Supplementary Note: Sequence changes in an antibody Fv directed at an HxlR-family transcriptional regulator

The most distinctive residue of this site is a helical phenylalanine on the target, set in a greasy patch with tyrosine, leucine and a second phenylalanine and surrounded by lysines. The target is a transcriptional regulator of the HxlR family, from Bacteroidota, and the sequence shown may be one domain of it. Structures and outcomes alike were computed from models of the interface; nothing was measured.

Target sequence: MQVVEIIMKEIKKRSGCPVSSSLDLFGDKWSLLIVRDLMYYKKCTYGDFLKSDEKIATNILAARLSTLEDAGIIVKLDHPESKVKFLYQLSEKGINLLPVLIEMYIWGEKYFMLSEHHIEFLKEIKKDKQAFIDKLTGKMKKAIVSK

Starting antibody, heavy chain then light chain: VH: DVQLQESGPSLVKPSQTLSLTCSVTGDFFFLDRWSWIRKFPGNRLEYMGYVLGFGFTGYNPSLKSRISITRDTSKNQYYLDLNSVTTEDTATYYCANLEDDYWGQGTLVTVSA VL: DIVLTQSPATLSVTPGNSVSLSCRASQSVRIFLHWYQQKSHESPRLLIKYASQRESGIPSRFRGRGRGTRFRLSINSVETEDFGMYFCQQDLENLHTFGGGTKLEIK

In silico complex, binder last:
């Protein structure tokens, strides 16, 4: 029974479309913002994520962090003494979402008002998008090696 | 290759604001933490805080009411403002990127009447 | 606040001898503990990253070890160029902290 249930959960999806499967995982309002916070804003603790301007509720944040960890997108680093805050890091699977976030950012520029900081960020990306992706990917992967 | 250089006054009077500039040559990466660190007489180092390209900052709690770190990406510069200084703020001030081990050469700021 | 306590504050050594410097964290920093050297009139220089990884160009006589709350920097056969200040630094979270430093001086 347990083996069959595990297999069905891993294969259970609405269709064979990878866009659909991706939306089952991070198609909510919060999951990609947690990934953004880890990549762009250097947020790494539960408390950091609660401070984001989008004002995620605690129960939703806890559920989304758990789902992202189960999916292998983030890794939770426990402190052995149990009183220290948990730290979160992107896995390699999570780092591979960087191009997706970049393209959402470029698309959003066409339709939304941007603050000066976001305009400057897009200028850096547009100088050489692939070089930016490679540089940030390299920086994030170095942090994984340290675990 | 990245180079950092501090500039600003070497003498500041008590109660005034200490203002320093860090000029960055080379890659002023938007998503790195760009930091200020100071070294007191007696050789103790204190991490003061950082700024990201988005303007997010993190400040040492002991300084949080007095410190401001800002960035001007178009000028390849970031800044330290430390308000209401006392003689205990006399130190050598460094700008630094600790992620890639880039440091300025440091600038001594003396606070005295 | 994660406090890093370095000991001893001063360590006098004759060149050719070996020394060991301690850094203790008030709570676990896992392996996110780094060692810097600062010689007179110079900026700090990274020696060891992630407790034990020597940076490029750092002589093999420098060795780091430790995990959690207890870390050590060893210098085998100290050379005259090694005298100066040594700092541990943690970056477990965004706000970094430095230890109080150990001064390595000629005996």
């Amino acid at each position: 029974m347990q083996v069959v249930e595990i297999i069905m959960k891993e294969i259970k999806k609405r269709s064979g479309c990878p866009v659909s499967s991706s939306l089952d995982l991070f198609g909510d309002k919060w999951s990609l913002l947690i990934v953004r916070d880890l990549m762009y804003y250097k947020k790494c603790t539960y408390g950091d994520f609660l401070k984001s301007d989008e004002k995620i509720a605690t129960n939703i944040l806890a559920a989304r962090l758990s789902t992202l960890e189960d999916a292998g997108i983030i890794v939770k680093l426990d402190h052995p003494e149990s009183k220290v805050k948990f730290l979160y890091q992107l896995s390699e699977k999570g780092i591979n979402l960087l191009p997706v976030l970049i393209e959402m950012y470029i698309w959003g520029e066409k339709y939304f008002m941007l603050s000066e900081h976001h305009i400057e960020f897009l200028k850096e990306i547009k100088k050489d998008k692939q070089a930016f992706i490679d540089k940030l990917t390299g920086k994030m992967k170095k942090a994984i090696v340290s675990k | 290759d990245v180079q950092l250089q501090e500039s600003g006054p070497s003498l500041v009077k008590p109660s005034q604001t200490l203002s320093l500039t860090c000029s960055v040559t080379g890659d002023f990466f938007f998503l790195d933490r760009w930091s200020w660190i100071r070294k007191f007489p007696g050789n103790r180092l204190e991490y003061m805080g950082y700024v990201l390209g988005f303007g997010f900052t993190g400040y040492n709690p002991s300084l949080k009411s007095r410190i401001s770190i800002t960035r001007d990406t178009s000028k390849n510069q970031y800044y330290l403002d430390l308000n209401s200084v006392t003689t205990e703020d006399t130190a050598t001030y460094y700008c630094a990127n600790l992620e890639d081990d880039y440091w300025g050469q440091g600038t001594l700021v003396t606070v005295s009447a | 606040d994660i406090v890093l306590t370095q000991s001893p504050a001063t360590l006098s050594v004759t060149p050719g001898n070996s020394v060991s410097l301690s850094c203790r964290a008030s709570q676990s920093v896992r392996i996110f503990l780094h060692w810097y050297q600062q010689k007179s009139h110079e900026s700090p220089r990274l020696l060891i990253k992630y407790a034990s990884q020597r940076e490029s160009g750092i002589p093999s006589r420098f060795r780091g070890r430790g995990r959690g709350t207890r870390f050590r920097l060893s210098i085998n056969s100290v050379e005259t160029e090694d005298f100066g200040m040594y700092f541990c630094q943690q970056d477990l979270e965004n706000l970094h902290t430095f230890g109080g430093g150990t001064k390595l001086e000629i005996k």

The phenylalanine is target F121; its neighbours include Y40, F132 and L136, with K42, K135 and K139 close by. Residues were numbered sequentially along each chain, not by an antibody scheme. In the starting model, CDR-H1 and CDR-H2 covered this patch, while the light chain reached the loops around L77, D78 and L87. Each round below was compared with the parent sequence, meaning the best design up to that point.

1. The first round combined heavy-chain D27->T/L52->D with light-chain Y50->H/L92->M. The set was predicted to bind far worse, and the parent sequence was kept. In CDR-H1, D27 had formed a salt bridge with target K135; T27 made only slight contact there. In CDR-H2, L52 had packed against Y41 and K42, whereas D52 held no steady contact. Light-chain M92 (CDR-L3) moved from L87 to P80, and H50 (CDR-L2) lost a marginal contact. The binding pose also shifted, pulling heavy-chain F29 off F132, K135 and L136. Losing the negative charge opposite K135 probably contributed, but the four changes were not separated.

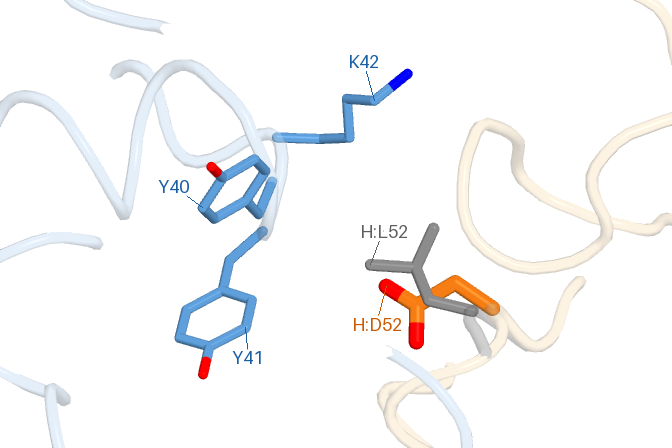
Heavy-chain L52->D, with the old side chain in gray, the new one in orange and target residues Y40, Y41 and K42 in blue. Here and below, any dashes link polar atoms that lie close in one sampled model; only those that persist from model to model count as bonds in the text.

2. Heavy-chain L31->V was tested alone, shortening a side chain at the centre of CDR-H1. Predicted affinity was essentially unchanged, and the change was not carried forward. L31 had packed on target Y40, F121, F132 and L136; V31 kept all of these but F132, and its backbone still hydrogen-bonded to K42. Backbone hydrogen bonds from G53 and F54 to H117 disappeared, while light-chain E93 gained a salt bridge with K85. Valine is smaller but still greasy, which may be why the site tolerated it.

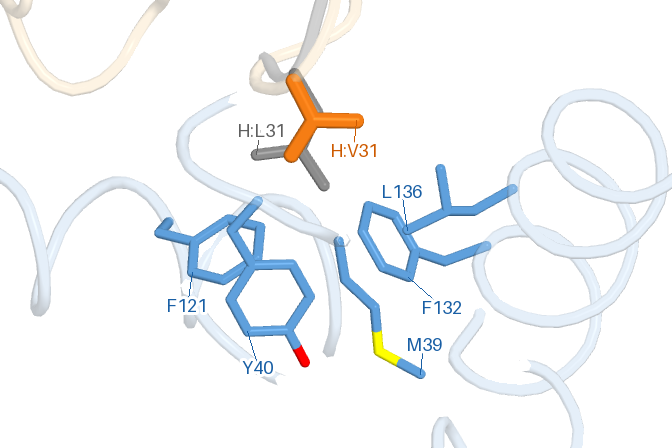
Heavy-chain L31->V beside target residues M39, Y40, F121, F132 and L136.

3. This round joined heavy-chain D27->E/L31->I/F54->S to light-chain S28->T. The modelled interaction became far weaker, so the parent sequence stood. No trustworthy placement of the variant was obtained, and its new contacts cannot be described. In the parent, D27 paired with K135, L31 filled the greasy patch, and F54 (CDR-H2) packed on Y40, Y41, H118 and F121; light-chain S28 (CDR-L1) touched P80. Serine is small and polar, so F54->S likely gave up much of that aromatic packing, though the blame cannot be assigned to it alone.

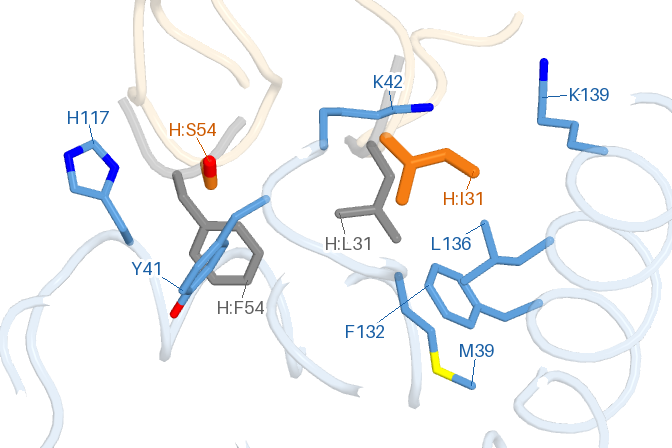
Heavy-chain L31->I and F54->S, laid onto the earlier design's pose, with target residues M39, Y41, K42, H117, F132, L136 and K139.

4. Heavy-chain L52->M was a single change in CDR-H2. It was predicted to boost binding, and M52 was carried into the parent sequence. L52 had packed on target Y41 and K42; M52 kept only Y41. Elsewhere, L31 let go of F132, the two backbone hydrogen bonds to H117 were lost, and light-chain E93 gained a salt bridge with K85. These contacts do not clearly explain the gain, since more were lost than won.

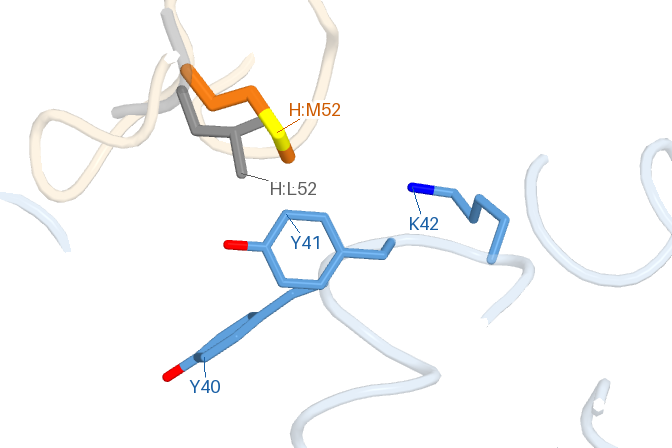
Heavy-chain L52->M beside target residues Y40, Y41 and K42.

5. Light-chain Y50->D replaced an aromatic residue of CDR-L2 with an acid. Binding was predicted to stay about level, and Y50 was retained. Y50 had packed on target V145, near the end of the chain; D50 made no steady contact. The lost contact was evidently worth little in the model, perhaps because it was a single one at the edge of the interface.

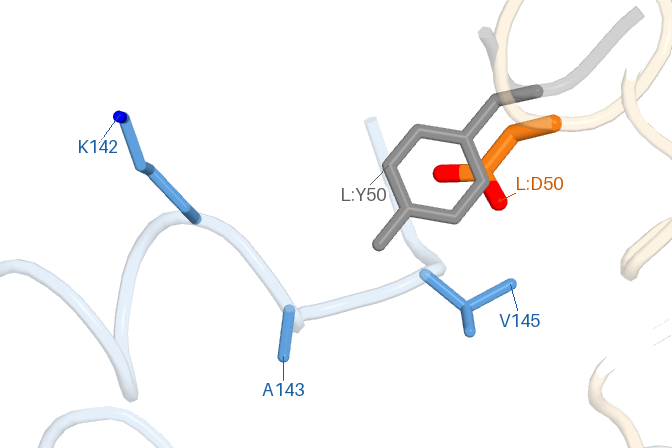
Light-chain Y50->D beside target residues K142, A143 and V145.

6. Heavy-chain F54->W enlarged the aromatic side chain in CDR-H2. The change was expected to hurt, and F54 stayed. F54 had packed on target Y40, H117, H118 and F121; W54 reached the same residues except H118. Both side chains are aromatic, so the likelier problem is size: the bulkier tryptophan may have fitted this crowded spot less well.

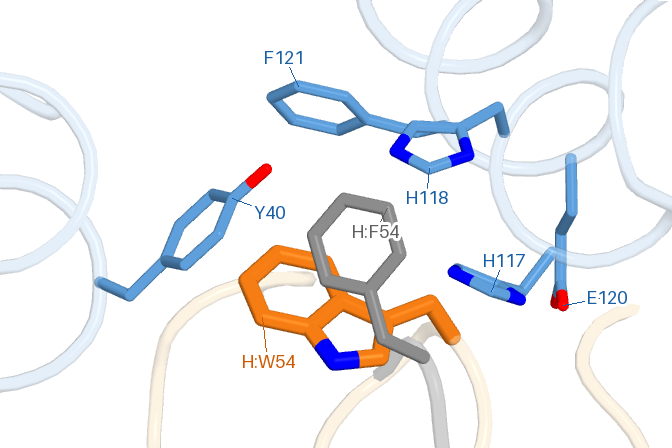
Heavy-chain F54->W beside target residues Y40, H117, H118, E120 and F121.

7. Three tryptophans entered CDR-H1 through heavy-chain D27->W/L31->W/D32->W, together with light-chain L92->V. Predicted affinity fell sharply, and none of the four was adopted. The variant could not be placed reliably, so only the parent's contacts are known. There, D27 paired with target K135 despite lying near the like-charged E124, D32 paired with K139, L31 packed on Y40, F121 and L136, and light-chain L92 packed on L87. Removing two acids that faced lysines is a plausible cause, but not an isolated one.

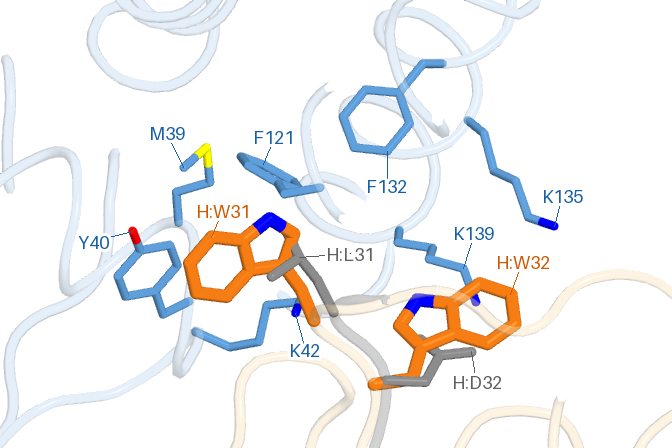
Heavy-chain L31->W and D32->W, laid onto the earlier design's pose, with target residues M39, Y40, K42, F121, F132, K135 and K139.

8. Heavy-chain R33->Y was combined with light-chain R30->F/Q53->R/D91->S. The set was predicted to bind better, and all four changes joined the parent sequence. In CDR-H1, R33 had hydrogen-bonded to the backbone of target Y41; Y33 bonded instead to that of Y40. Light-chain F30 (CDR-L1) packed on D78, where R30 had made marginal contact. R53 (CDR-L2) gained hydrogen bonds to the backbones of K142 and I144, which Q53 had not reached. S91 (CDR-L3) preserved the backbone hydrogen bond to K43. The E93 salt bridge with K85 was lost. The new bonds from R53 may have helped, but the credit belongs to the set.

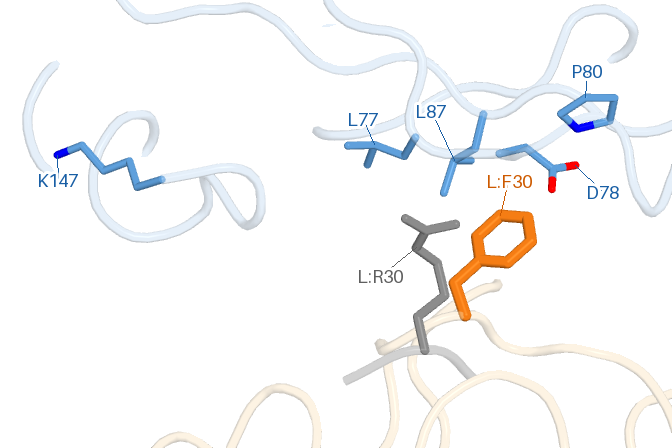
Light-chain R30->F beside target residues L77, D78, P80, L87 and K147.

9. This round paired heavy-chain G55->D/F56->I with light-chain L92->V/N94->R. Binding was predicted to hold roughly steady, and the parent sequence was left alone. In CDR-H2, D55 gained a hydrogen bond and packing with target H117, while I56 kept Y41 but dropped Y40. In CDR-L3, V92 still packed on L87, and R94 packed on Y41 and formed a salt bridge with D48. Against this, heavy-chain Y33 lost its hydrogen bond to Y40, and L31 lost M39. The gains and losses may simply have offset one another.

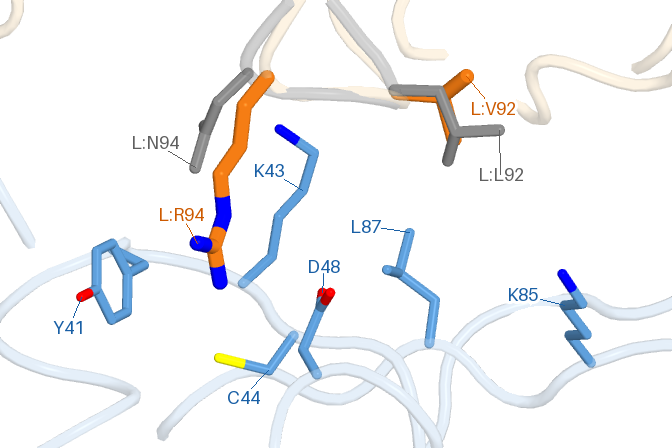
Light-chain N94->R and L92->V beside target residues Y41, K43, C44, D48, K85 and L87.

10. Heavy-chain F30->Y/Y33->H/F54->M was tested with light-chain R53->I. The combination was predicted to bind far worse and was dropped. Y30 retained the contacts of F30 with target E120, F121 and E124. H33 packed on Y41 but lost the hydrogen bond to Y40, and M54 kept only Y40 from the broad contacts of F54. I53 made no steady contact: isoleucine has no polar side-chain group to replace arginine's hydrogen bonds. Which loss mattered most is unresolved.

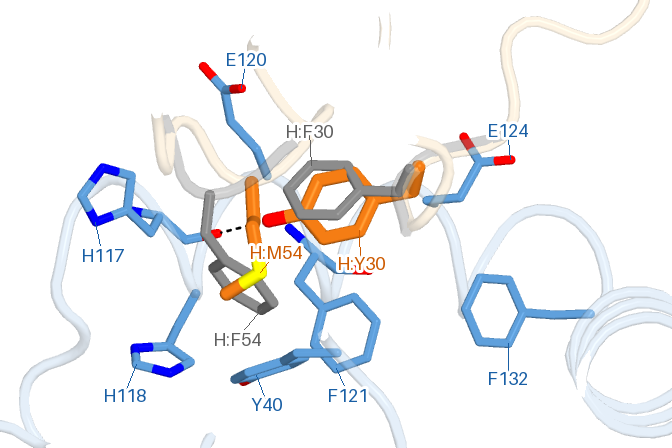
Heavy-chain F30->Y and F54->M beside target residues Y40, H117, H118, E120, F121, E124 and F132.

11. Four heavy-chain changes, D27->V/F29->Y/Y33->I/G53->D, were made together. They were expected to hurt badly, and the parent sequence was retained. V27 still packed on target K135 but, being uncharged, could not keep the salt bridge. F29 had packed on F132, K135, L136 and K139; Y29 held only K135. I33 lost the hydrogen bond to Y40, and D53 lost the slight contacts of G53 with H117 and E120. The loss of charge pairing and greasy packing together probably weakened the modelled interface.

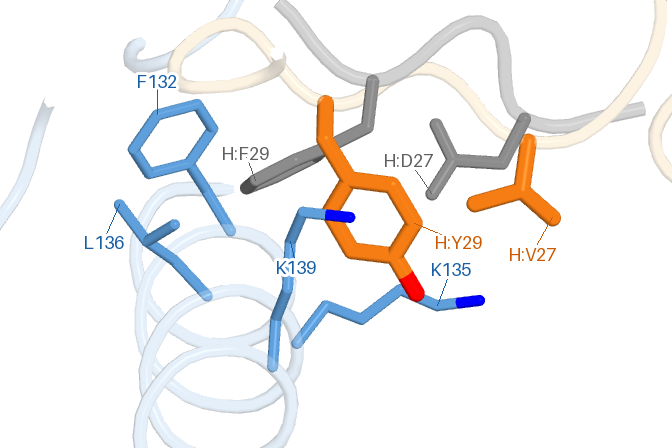
Heavy-chain F29->Y and D27->V beside target residues F132, K135, L136 and K139.

12. The next set was heavy-chain F30->D/L31->F/F54->I/G55->N. The modelled interaction weakened greatly, and nothing was adopted. D30 sat near target E124, another acid, which probably counted against it. F31 packed well, exchanging M39 for F132, and N55 gained a hydrogen bond to H117. I54, however, touched only E120, abandoning Y40, H117, H118 and F121. New contacts from E99 to K42 and from light-chain N94 to the Y41 backbone did not rescue the set.

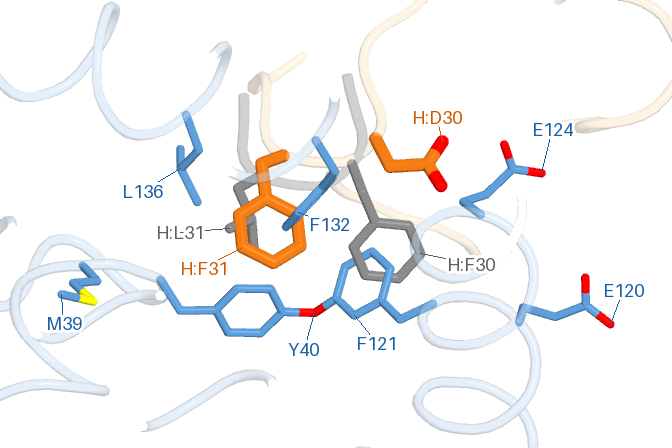
Heavy-chain L31->F and F30->D beside target residues M39, Y40, E120, F121, E124, F132 and L136.

13. Heavy-chain M52->L was tested alone, restoring the starting residue in the improved background. It was predicted to diminish binding, and M52 was kept. L52 packed on target Y41 rather than Y40. Y33 shifted its hydrogen bond from the Y40 backbone to that of Y41 and also packed there, while light-chain R53 lost its bonds to K142 and I144. That distant loss may account for part of the drop, though how position 52 influenced it is unclear.

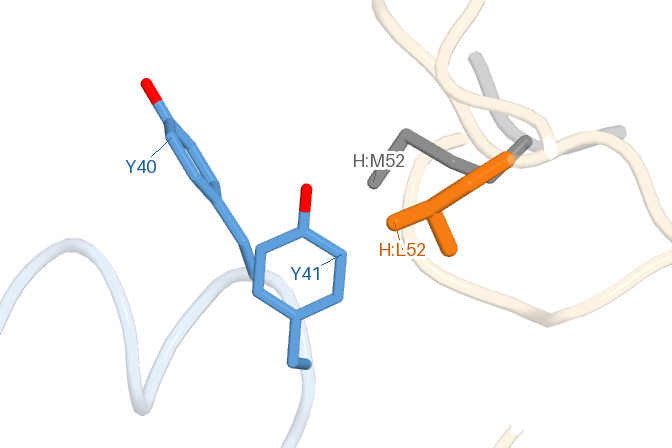
Heavy-chain M52->L beside target residues Y40 and Y41.

14. Heavy-chain L31->S/F56->E was combined with light-chain I31->V/L92->P. Predicted affinity dropped steeply, and the parent sequence stood. S31 kept only a backbone hydrogen bond to target K42, losing M39, Y40, F121 and L136. E56 made slight contact with Y41, and P92 left L87 for a faint touch on C44. Light-chain V31 still packed on V145. A small polar serine was probably a poor substitute for leucine in the greasy patch, although the changes came together.

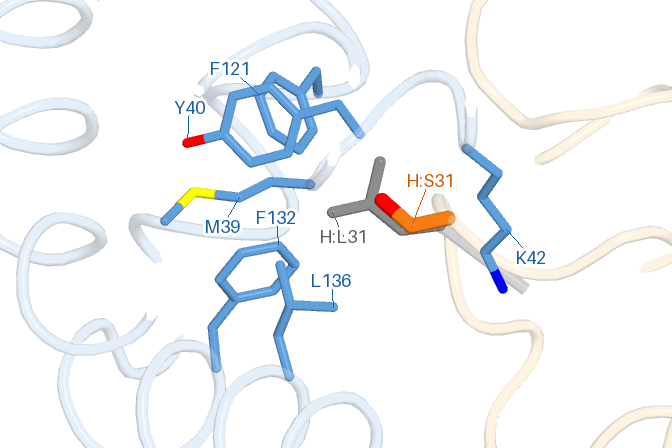
Heavy-chain L31->S beside target residues M39, Y40, K42, F121, F132 and L136.

15. Heavy-chain F29->H/L31->D/G53->A/F54->Y changed four positions across CDR-H1 and CDR-H2. The set was predicted to bind far worse and was rejected. H29 and A53 made no steady contact. D31 gained a salt bridge with target K139 but gave up the greasy patch, and Y54 kept Y40 and F121 while losing H117 and H118. One new charge pair probably could not repay so much lost packing.

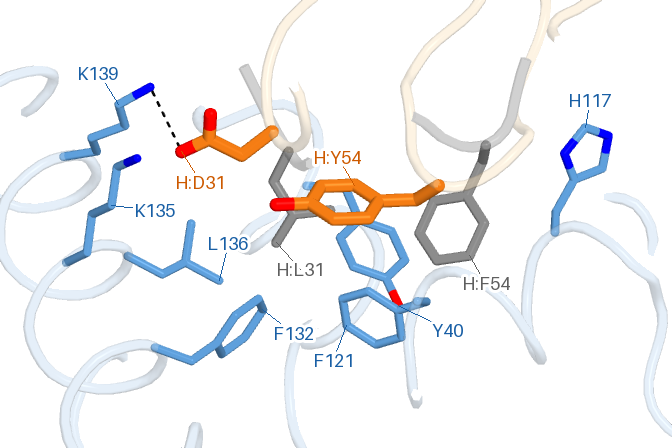
Heavy-chain F54->Y and L31->D beside target residues Y40, H117, F121, F132, K135, L136 and K139.

The best design overall was therefore the parent sequence standing after round 8. It carried heavy-chain R33->Y/L52->M and light-chain R30->F/Q53->R/D91->S, and was predicted to bind far better than the starting antibody.

Best design, heavy chain then light chain: VH: DVQLQESGPSLVKPSQTLSLTCSVTGDFFFLDYWSWIRKFPGNRLEYMGYVMGFGFTGYNPSLKSRISITRDTSKNQYYLDLNSVTTEDTATYYCANLEDDYWGQGTLVTVSA VL: DIVLTQSPATLSVTPGNSVSLSCRASQSVFIFLHWYQQKSHESPRLLIKYASRRESGIPSRFRGRGRGTRFRLSINSVETEDFGMYFCQQSLENLHTFGGGTKLEIK

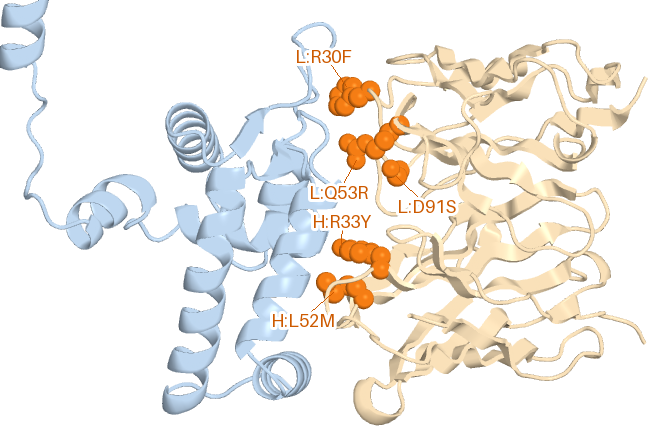
The whole final complex, with the target in pale blue, the binder in pale orange and the side chains that differ from the start as orange spheres.

What this target wants from a binder, as far as the predictions show, is a greasy centre ringed by well-placed charge. Heavy-chain L31 and F54 sat at that centre, around target Y40 and F121. Position 31 favored a greasy side chain: valine was tolerated alone, while serine and aspartate appeared only in sets that failed. Position 54 favored phenylalanine; tryptophan was worse by itself, and serine, methionine, isoleucine and tyrosine all fell within losing sets. F29 and F30 extended the packing, and their replacements also failed only in company.

Position 52 gave the cleanest lesson: methionine was preferred to leucine in both directions, for reasons the contacts do not fully reveal. At the rim, D27 and D32 faced K135 and K139, and the predictions favored keeping these acids, though no change there was tested alone. An acid at position 30, close to E124, looks unwise.

On the light chain, F30, R53 and S91 arrived together with heavy-chain Y33, so their separate worth is unknown; R53 is attractive for its hydrogen bonds to the K142 and I144 backbones. Y50 appears open to change, and L92 accepted valine in one neutral set. Overall, the predictions favor preserving the greasy core and the acids facing lysines, and testing changes singly where their effects remain entangled.